Interviewer: The target is ethanolamine-phosphate cytidylyltransferase.

Target sequence: MSETKGQKRVYVDMVGDLWHYGHVNFCRQAKALGDYLIVGICKDEDVTGYKRAPILHGHERVASAEGCKYVDEVLYDDVPLVVTKEFIEKHRIDIVAHGSDFDTAKLEKYYKAPMDLGIFQMLPYTGGISTTEILTRIRDGGHLDHITKKDG

Starting binder: NEIREFRIQLYKLIAAFVNGADLDELREKLRKAVKNPKMRAFFQEHSKLQPDFFELLDEAVAEAQQ

Folding the sequences together gives this model.
Amino acid sequence: MSETKGQKRVYVDMVGDLWHYGHVNFCRQAKALGDYLIVGICKDEDVTGYKRAPILHGHERVASAEGCKYVDEVLYDDVPLVVTKEFIEKHRIDIVAHGSDFDTAKLEKYYKAPMDLGIFQMLPYTGGISTTEILTRIRDGGHLDHITKKDG
Amino acid sequence: NEIREFRIQLYKLIAAFVNGADLDELREKLRKAVKNPKMRAFFQEHSKLQPDFFELLDEAVAEAQQ
């Protein structure tokens, strides 16, 4: 067997909340950039203070991502807020990818190292689905009516 | 700082590219941007792993030098 197998390792991170087909499409596109897809799920303590806390707990979001056929490895405890050169080297990451629907100034803050290394790639987002869209459908579609009991 | 602004501008243009923006409009924006020699050098060095975008950048550089 040769000393080098030439596996191209792709890293993405995400909240991964209320896993939907948009997450699947994103992972499919990210996997297609290489041979091995690592998904970092943002830790519960790191998402506290966002405008909206995730609906699912961290371990539930990890389990959701682990079920996706395009995902080869899920990180949770080791997922950083800022993707540093040290993190890239530790996990032997060849490509860092991210969706293209995010504020570029904020992306620069968190992904400066992969941008400087020339390994940061942007992927198109999947329109028509999001955690917010799901919540809007639940709010507006009467889906909560069955949860409320009135027989006292 | 200047390098941060170059980074932000580069990835705004890359984001527009991957989202299917009009290529003629992107080419014109790139042509204007690369008139700044520092920004040109930064864009050329940091987009090499974006081959379809890098080709568009190369065209814009050639046009800006005419």
């Amino acid at each position: 067997m040769s000393e080098t197998k030439g596996q191209k390792r792709v890293y993405v991170d995400m909240v991964g909340d209320l896993w939907h087909y948009g997450h699947v499409n994103f992972c499919r596109q990210a996997k297609a950039l290489g041979d091995y897809l690592i998904v970092g799920i943002c830790k519960d303590e790191d998402v506290t203070g966002y405008k909206r806390a995730p609906i699912l707990h961290g371990h539930e979001r990890v389990a959701s991502a682990e079920g996706c056929k395009y995902v080869d490895e899920v990180l949770y405890d080791d997922v950083p807020l800022v993707v540093t050169k040290e993190f890239i080297e530790k996990h032997r990451i060849d490509i860092v990818a991210h969706g293209s629907d995010f504020d570029t100034a904020k992306l620069e803050k968190y992904y400066k190292a992969p941008m400087d290394l020339g390994i940061f790639q942007m992927l198109p987002y999947t329109g028509g689905i999001s955690t917010t869209e799901i919540l809007t459908r639940i709010r507006d579609g009467g889906h909560l009516d069955h949860i409320t009991k009135k027989d006292g | 700082n200047e390098i941060r602004e170059f980074r932000i501008q580069l990835y705004k243009l890359i984001a527009a590219f991957v989202n299917g923006a009009d290529l003629d409009e992107l080419r014109e924006k790139l042509r204007k941007a690369v008139k700044n020699p520092k920004m040109r050098a930064f864009f050329q060095e940091h987009s090499k792993l974006q081959p379809d975008f890098f080709e568009l950048l190369d065209e814009a550089v050639a046009e800006a030098q005419q």

Designer: All the structures and binding outcomes here are computed predictions, and none has been measured.

Interviewer: The first mutation is L49V, in a binder loop, where leucine rests against the target's G118 and I119. What happens?

Designer: The predicted effect is positive, so this becomes the template. Valine keeps the target's I119 and meets Q121, while the binder's Q50 gains a hydrogen bond to the backbone of target M122. The shorter, branched side chain may let the loop settle closer to that strand.

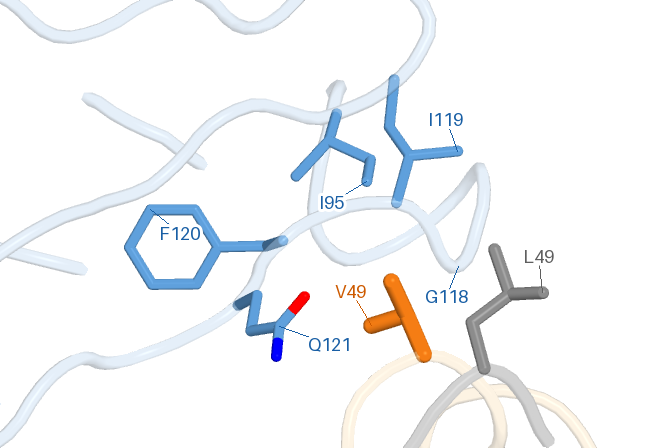
Close-up of L49V near target I95 and G118 to Q121, with the old side chain gray, the new one orange and target residues blue. Throughout, dashed lines are the polar contacts of just the one model drawn; the text goes by what most predictions agree on, which may be fewer bonds.

Interviewer: With V49 in place, what about Q50S, at the glutamine that bonds to the target's M122 backbone?

Designer: It is inferior by the score, and Q50 stays. Serine makes no lasting contact, probably because it is too short. The binder's N19 gains a hydrogen bond to the target's Y125 backbone, apparently without making up the loss.

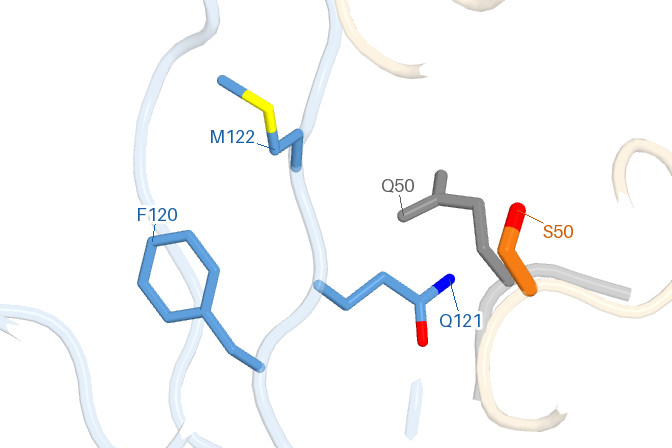
Q50S beside target F120, Q121 and M122.

Interviewer: Next is R7M+K12R, in the first helix. R7 lies against the target's E108, K112 and M115, forming salt bridges with E108 and D116 despite the like charge of K112. The binder's K12 touches target T104.

Designer: The predicted effect is strongly negative, and both are dropped. The binder can no longer be placed reliably. Methionine cannot form salt bridges, which is a plausible cause, but the pair doesn't separate that from the effect of R12.

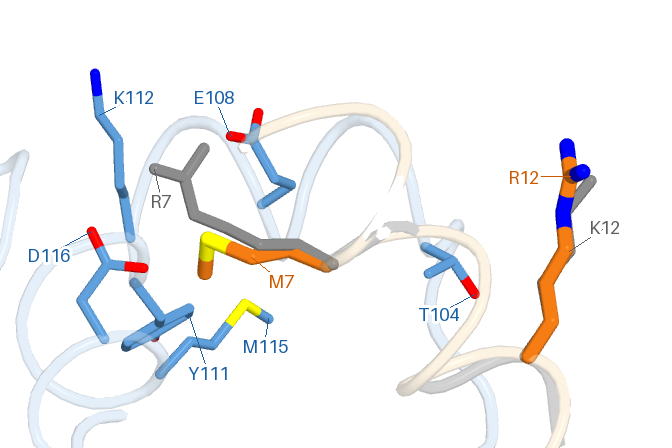
R7M+K12R laid onto the earlier design's pose, near target T104, E108, K112, M115 and D116.

Interviewer: And A15N+H46Y? A15 touches the target's M122. H46, in the third helix, leans on target D116 and hydrogen-bonds to the backbone of M115 and D116.

Designer: Together they are expected to hurt badly, so the template stands. No dependable binding arrangement emerges. Polar asparagine may sit poorly against methionine, or tyrosine may be too large to reproduce histidine's bonds. Either could be responsible.

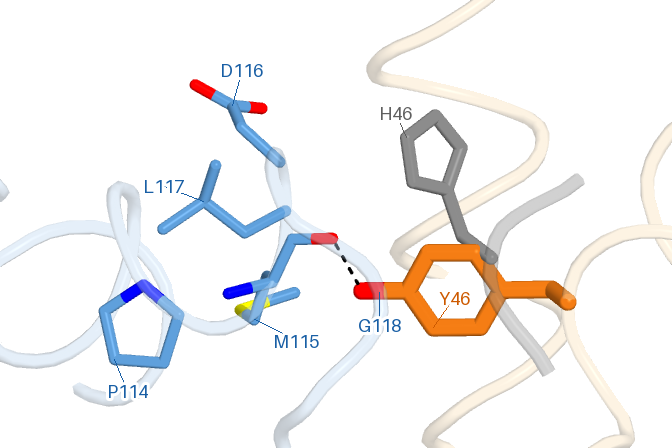
H46Y beside the target stretch from P114 to G118.

Interviewer: What about A41K+V49L? A41, in the third helix, has no regular contact with the target, and V49 touches its I119 and Q121.

Designer: That pair is inferior by the score and is set aside. K41 makes no regular contact either. Leucine keeps the target's I119 and forms a backbone hydrogen bond with Q121. Elsewhere, binder R7 moves against target D116 and binder I8 leaves target T104. Undoing the first round could explain the decline, though the lysine may contribute.

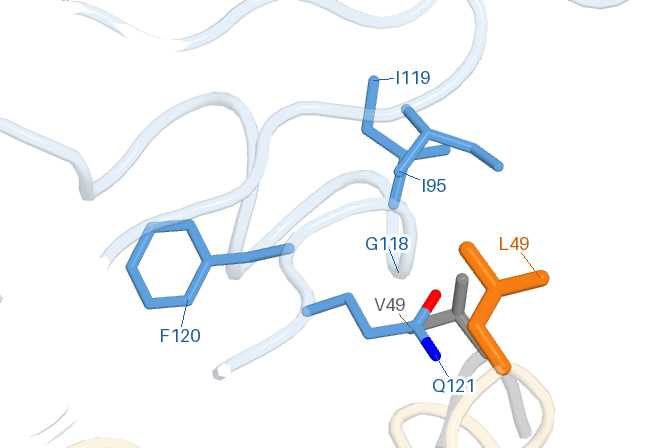
V49L with target I95 and G118 to Q121.

Interviewer: P51R changes a proline in the fourth helix that only grazes the target's Q121. How does it fare?

Designer: It is far inferior by the score, so proline remains. Arginine finds no stable partner, and the binder loses contacts at a distance: R7 with target K112, N19 with the S100 backbone, and H46's packing against D116. Proline's rigid ring may shape the neighboring loop and so help position the whole interface.

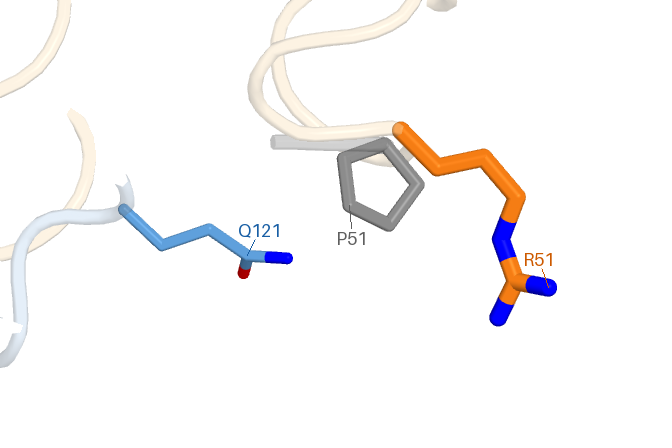
P51R beside target Q121.

Interviewer: Back to Q50 and its bond to the target's M122 backbone. What does Q50Y do?

Designer: It is expected to hurt, and glutamine stays. Tyrosine lies against the target's Q121 and bonds to the F120 backbone, while binder Y11 loses its own bond there. Binder N19 switches from the backbone of target S100 to that of Y125, and binder H46 stops packing against target D116. Serine and tyrosine both forfeit the M122 bond, suggesting that glutamine's reach and amide suit this spot.

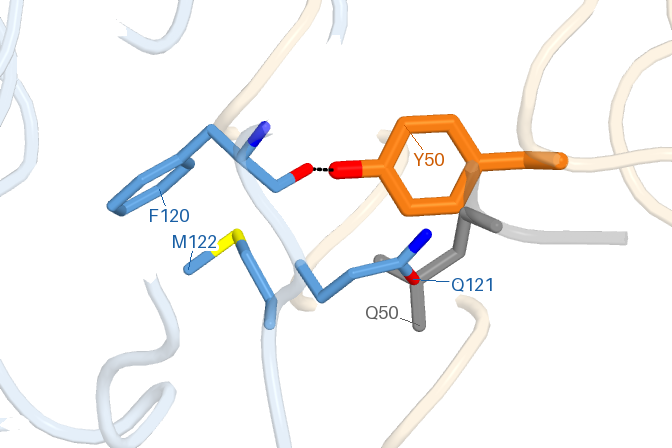
Q50Y next to target F120, Q121 and M122.

Interviewer: Then I14K, in the first helix, where isoleucine sits against the target's M122.

Designer: The predicted effect is strongly negative, and I14 is kept. Lysine only skims the target's F120 and M122, and binder N19 and Q50 lose their bonds to the backbones of target S100 and M122. A charged group probably fits badly against this hydrophobic patch.

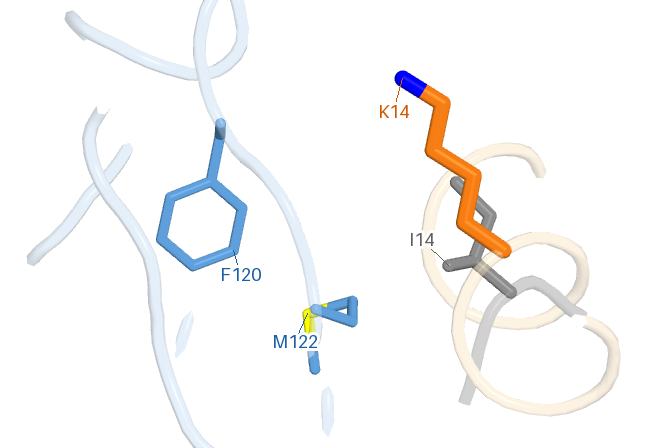
I14K near target F120 and M122.

Interviewer: What of R7I+V18D? R7 has its salt bridges to the target's E108 and D116, and V18 rests against target P124.

Designer: They are far inferior by the score, and neither is kept. The prediction gives no trustworthy complex. Isoleucine removes the charge pairing, while aspartate puts a charge where a nonpolar contact was. Both are plausible liabilities, and their shares are unknown.

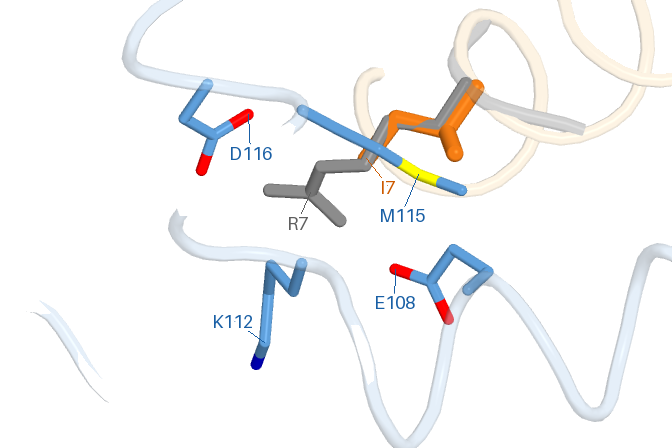
R7I laid onto the earlier design's pose, with target E108, K112, M115 and D116.

Interviewer: K12L changes only the lysine that touches the target's T104. What is the result?

Designer: The predicted effect is negative, so the template is unchanged. Leucine makes just a glancing contact with that threonine. Its bulky, greasy side chain may have little to cover here, though so small a change in contacts doesn't fully explain the result.

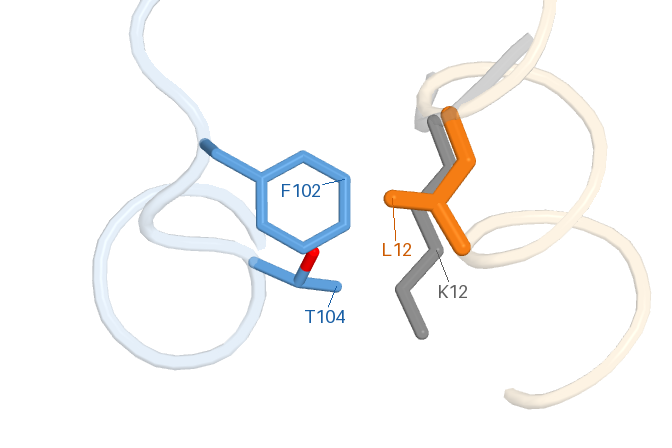
K12L near target F102 and T104.

Interviewer: And I14R, again replacing the isoleucine against the target's M122?

Designer: It is expected to hurt severely and is discarded. The binder's position becomes uncertain altogether. Taken with lysine, this suggests that a long, positively charged side chain is a poor partner for the target's methionine.

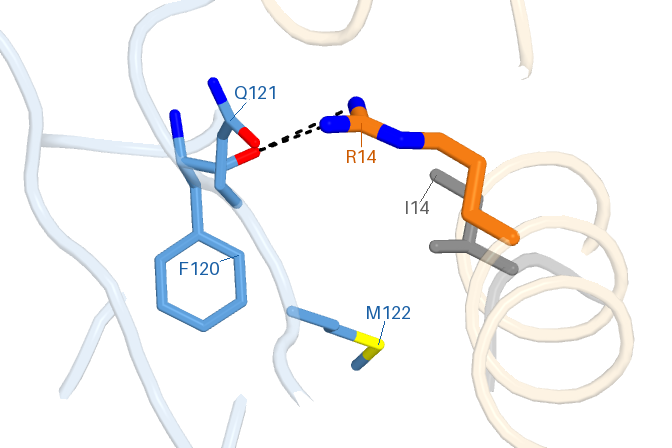
I14R beside target F120, Q121 and M122.

Interviewer: Now N19L+V49T. N19 hydrogen-bonds to the target's S100, including its backbone, and V49 touches target I119 and Q121.

Designer: By the score this is far inferior, and the template stays. Leucine lies against the target's S100 and Y125, but its side chain cannot hydrogen-bond. Threonine keeps target Q121 and loses I119, while binder V18 gains target L123. Trading polar for nonpolar at one site and the reverse at the other may cost something at both, but we cannot tell them apart.

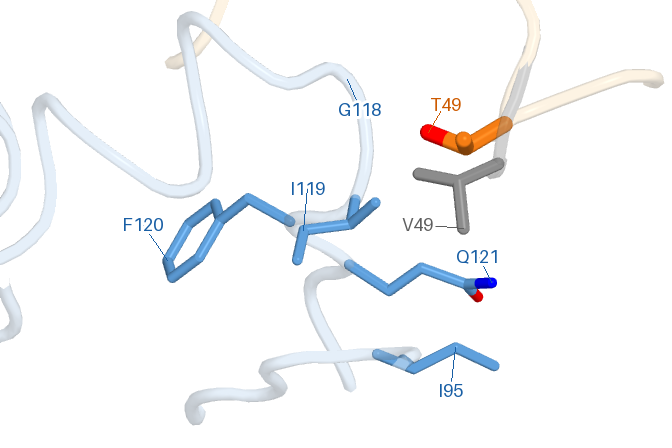
V49T with target I95 and G118 to Q121.

Interviewer: How about I8H+F42H? I8 contacts the target's T104, A105 and E108, while F42, in the third helix, just brushes target D116.

Designer: The predicted effect is strongly negative, and neither carries forward. H8 touches and hydrogen-bonds to target T104 alone, and H42 has no consistent contact. The binder also loses R7's packing with target K112, N19's bond to the S100 backbone, and H46's packing with D116. Perhaps phenylalanine supports the binder's own fold, but the mutation at position 8 could equally be the cause.

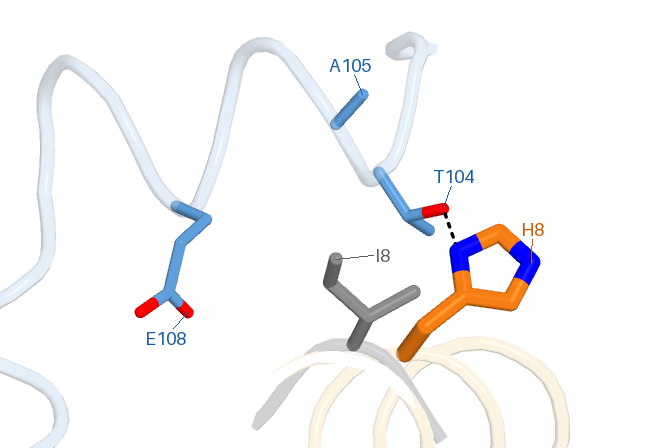
I8H beside target T104, A105 and E108.

Interviewer: I14L swaps the isoleucine against the target's M122 for its isomer. What follows?

Designer: It is expected to hurt, so isoleucine stays. Leucine hardly reaches that methionine, and the binder's A15 loses contact with it too. Hydrophobicity alone seems insufficient: leucine branches farther from the backbone, which probably changes the fit.

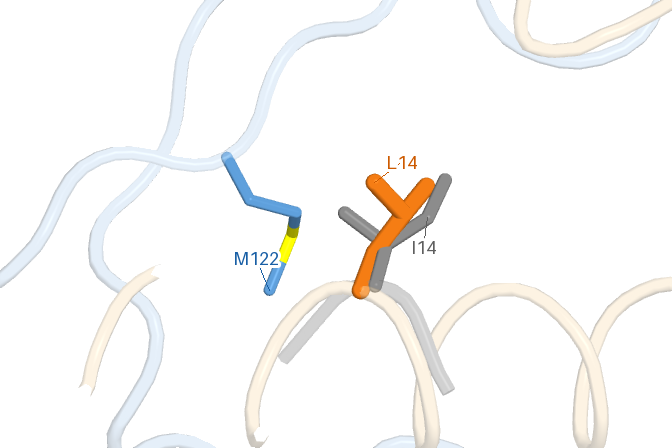
I14L next to target M122.

Interviewer: What about R7D, at the arginine that pairs with the target's E108 and D116?

Designer: It is far inferior by the score, and R7 remains. No convincing complex is predicted. Aspartate would face two acidic target residues, likely turning attraction into repulsion. Since this mutation comes alone, it shows that changing position 7 is enough to upset the modelled interface.

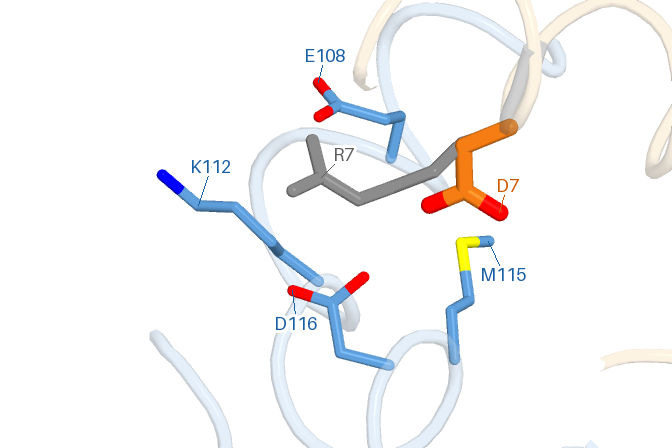
R7D laid onto the earlier design's pose, among target E108, K112, M115 and D116.

Interviewer: Next, Y11L. This first-helix tyrosine lies against the target's M115, F120 and M122 and hydrogen-bonds to the F120 backbone.

Designer: The predicted effect is about neutral, and the template keeps tyrosine. Leucine loses the bond but retains those neighbors and adds the target's T104, L107 and E108. Binder V49 gains target F120, while binder I8 leaves target T104. Broader packing may offset the missing hydrogen bond.

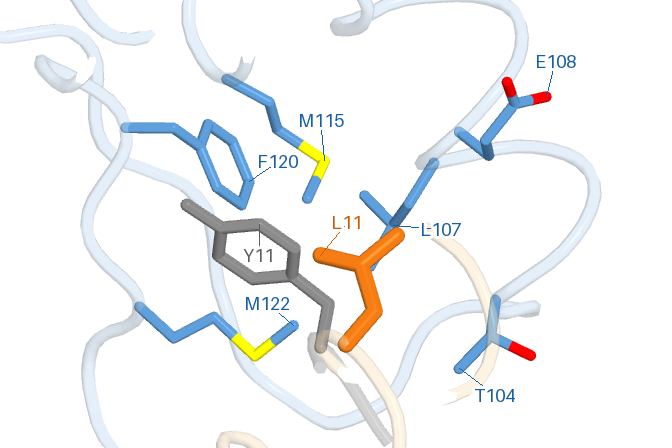
Y11L among target T104, L107, E108, M115, F120 and M122.

Interviewer: And R7E+F42W? R7 bridges to the target's E108 and D116, and F42 lightly touches that same aspartate.

Designer: The pair is expected to hurt greatly and is dropped. Again the binder has no reliable placement. Charge reversal fits what aspartate does at position 7, so glutamate may be enough to explain this, leaving tryptophan's own effect unknown.

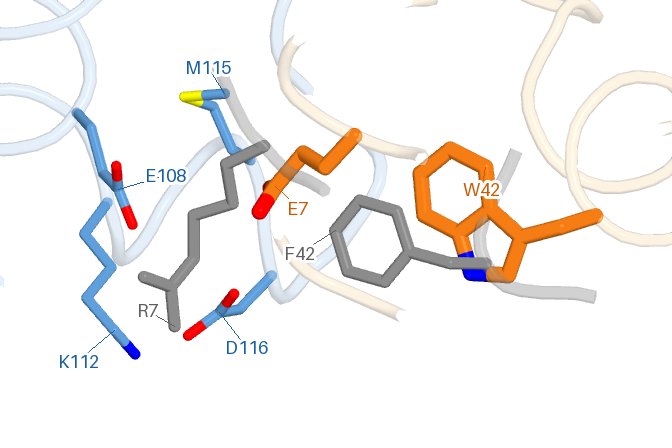
R7E+F42W with target E108, K112, M115 and D116.

Interviewer: I14V shortens the isoleucine against the target's M122. How does that compare?

Designer: It is about level by the score, so I14 stays. Valine preserves the methionine contact, while binder R7 gains packing with target D116 and binder I8 loses target T104. Valine and isoleucine both branch at the beta carbon, unlike leucine, lysine and arginine, so that compact nonpolar shape appears to be what suits this site.

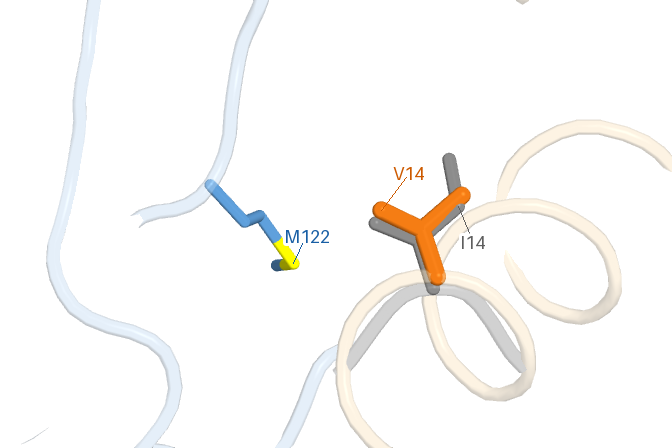
I14V next to target M122.

Interviewer: What about K12A+A15I? K12 touches the target's T104, and A15 its M122.

Designer: The predicted effect is positive, and the pair becomes the template. I15 reaches the target's L107 as well as M122, while A12 only grazes T104. Binder Y11 also gains target L107, and binder V18 gains target S100 and L123. Binder I8 lets go of target T104, A105 and E108. Isoleucine may fill hydrophobic space that alanine left open, with the small A12 allowing the helix to shift, but neither mutation is tested alone.

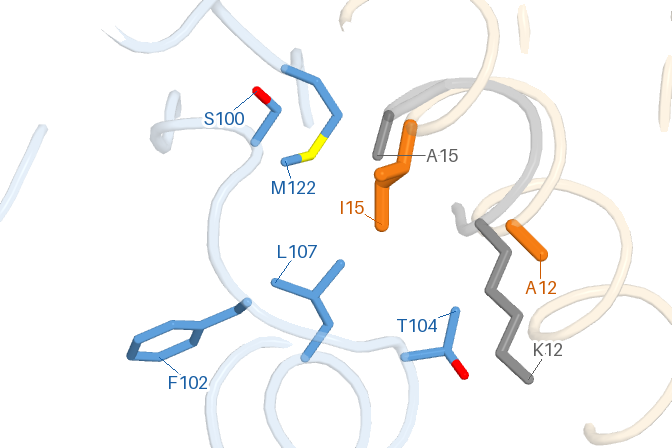
K12A+A15I near target S100, F102, T104, L107 and M122.

Interviewer: Which design is best overall?

Designer: The one carrying K12A+A15I+L49V. It is far superior to the start by the score, and its interface is predicted with confidence.

Final binder: NEIREFRIQLYALIIAFVNGADLDELREKLRKAVKNPKMRAFFQEHSKVQPDFFELLDEAVAEAQQ

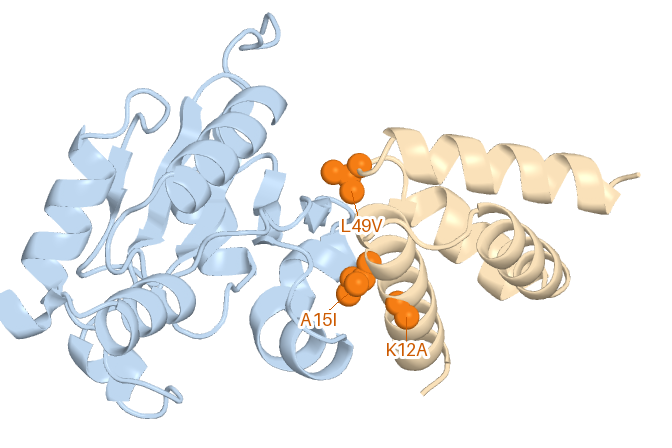
The whole final complex, with the target pale blue, the binder pale orange and side chains that differ from the start as orange spheres.

Interviewer: So what does this target want from a binder?

Designer: The predictions favor a nonpolar face against the target's L107, M115, F120 and M122. On the binder, that means tyrosine or leucine at 11, isoleucine or valine at 14, and isoleucine at 15 together with alanine at 12. V18 extends that face to target L123 and P124.

They also favor arginine at binder position 7, facing the target's acidic E108 and D116, with binder R4 adding an untested salt bridge to E108. In the loop, valine at 49 and glutamine at 50 follow the target's strand, with the binder's P51 probably holding them in place. Binder N19 and H46 hydrogen-bond to target S100 and D116 and look worth keeping, though they are only ever changed in pairs with other positions.

The predictions argue against an acidic residue at binder position 7, a positive charge at 14, leucine at 12, 14 or 49, serine or tyrosine at 50, and arginine in place of the proline at 51.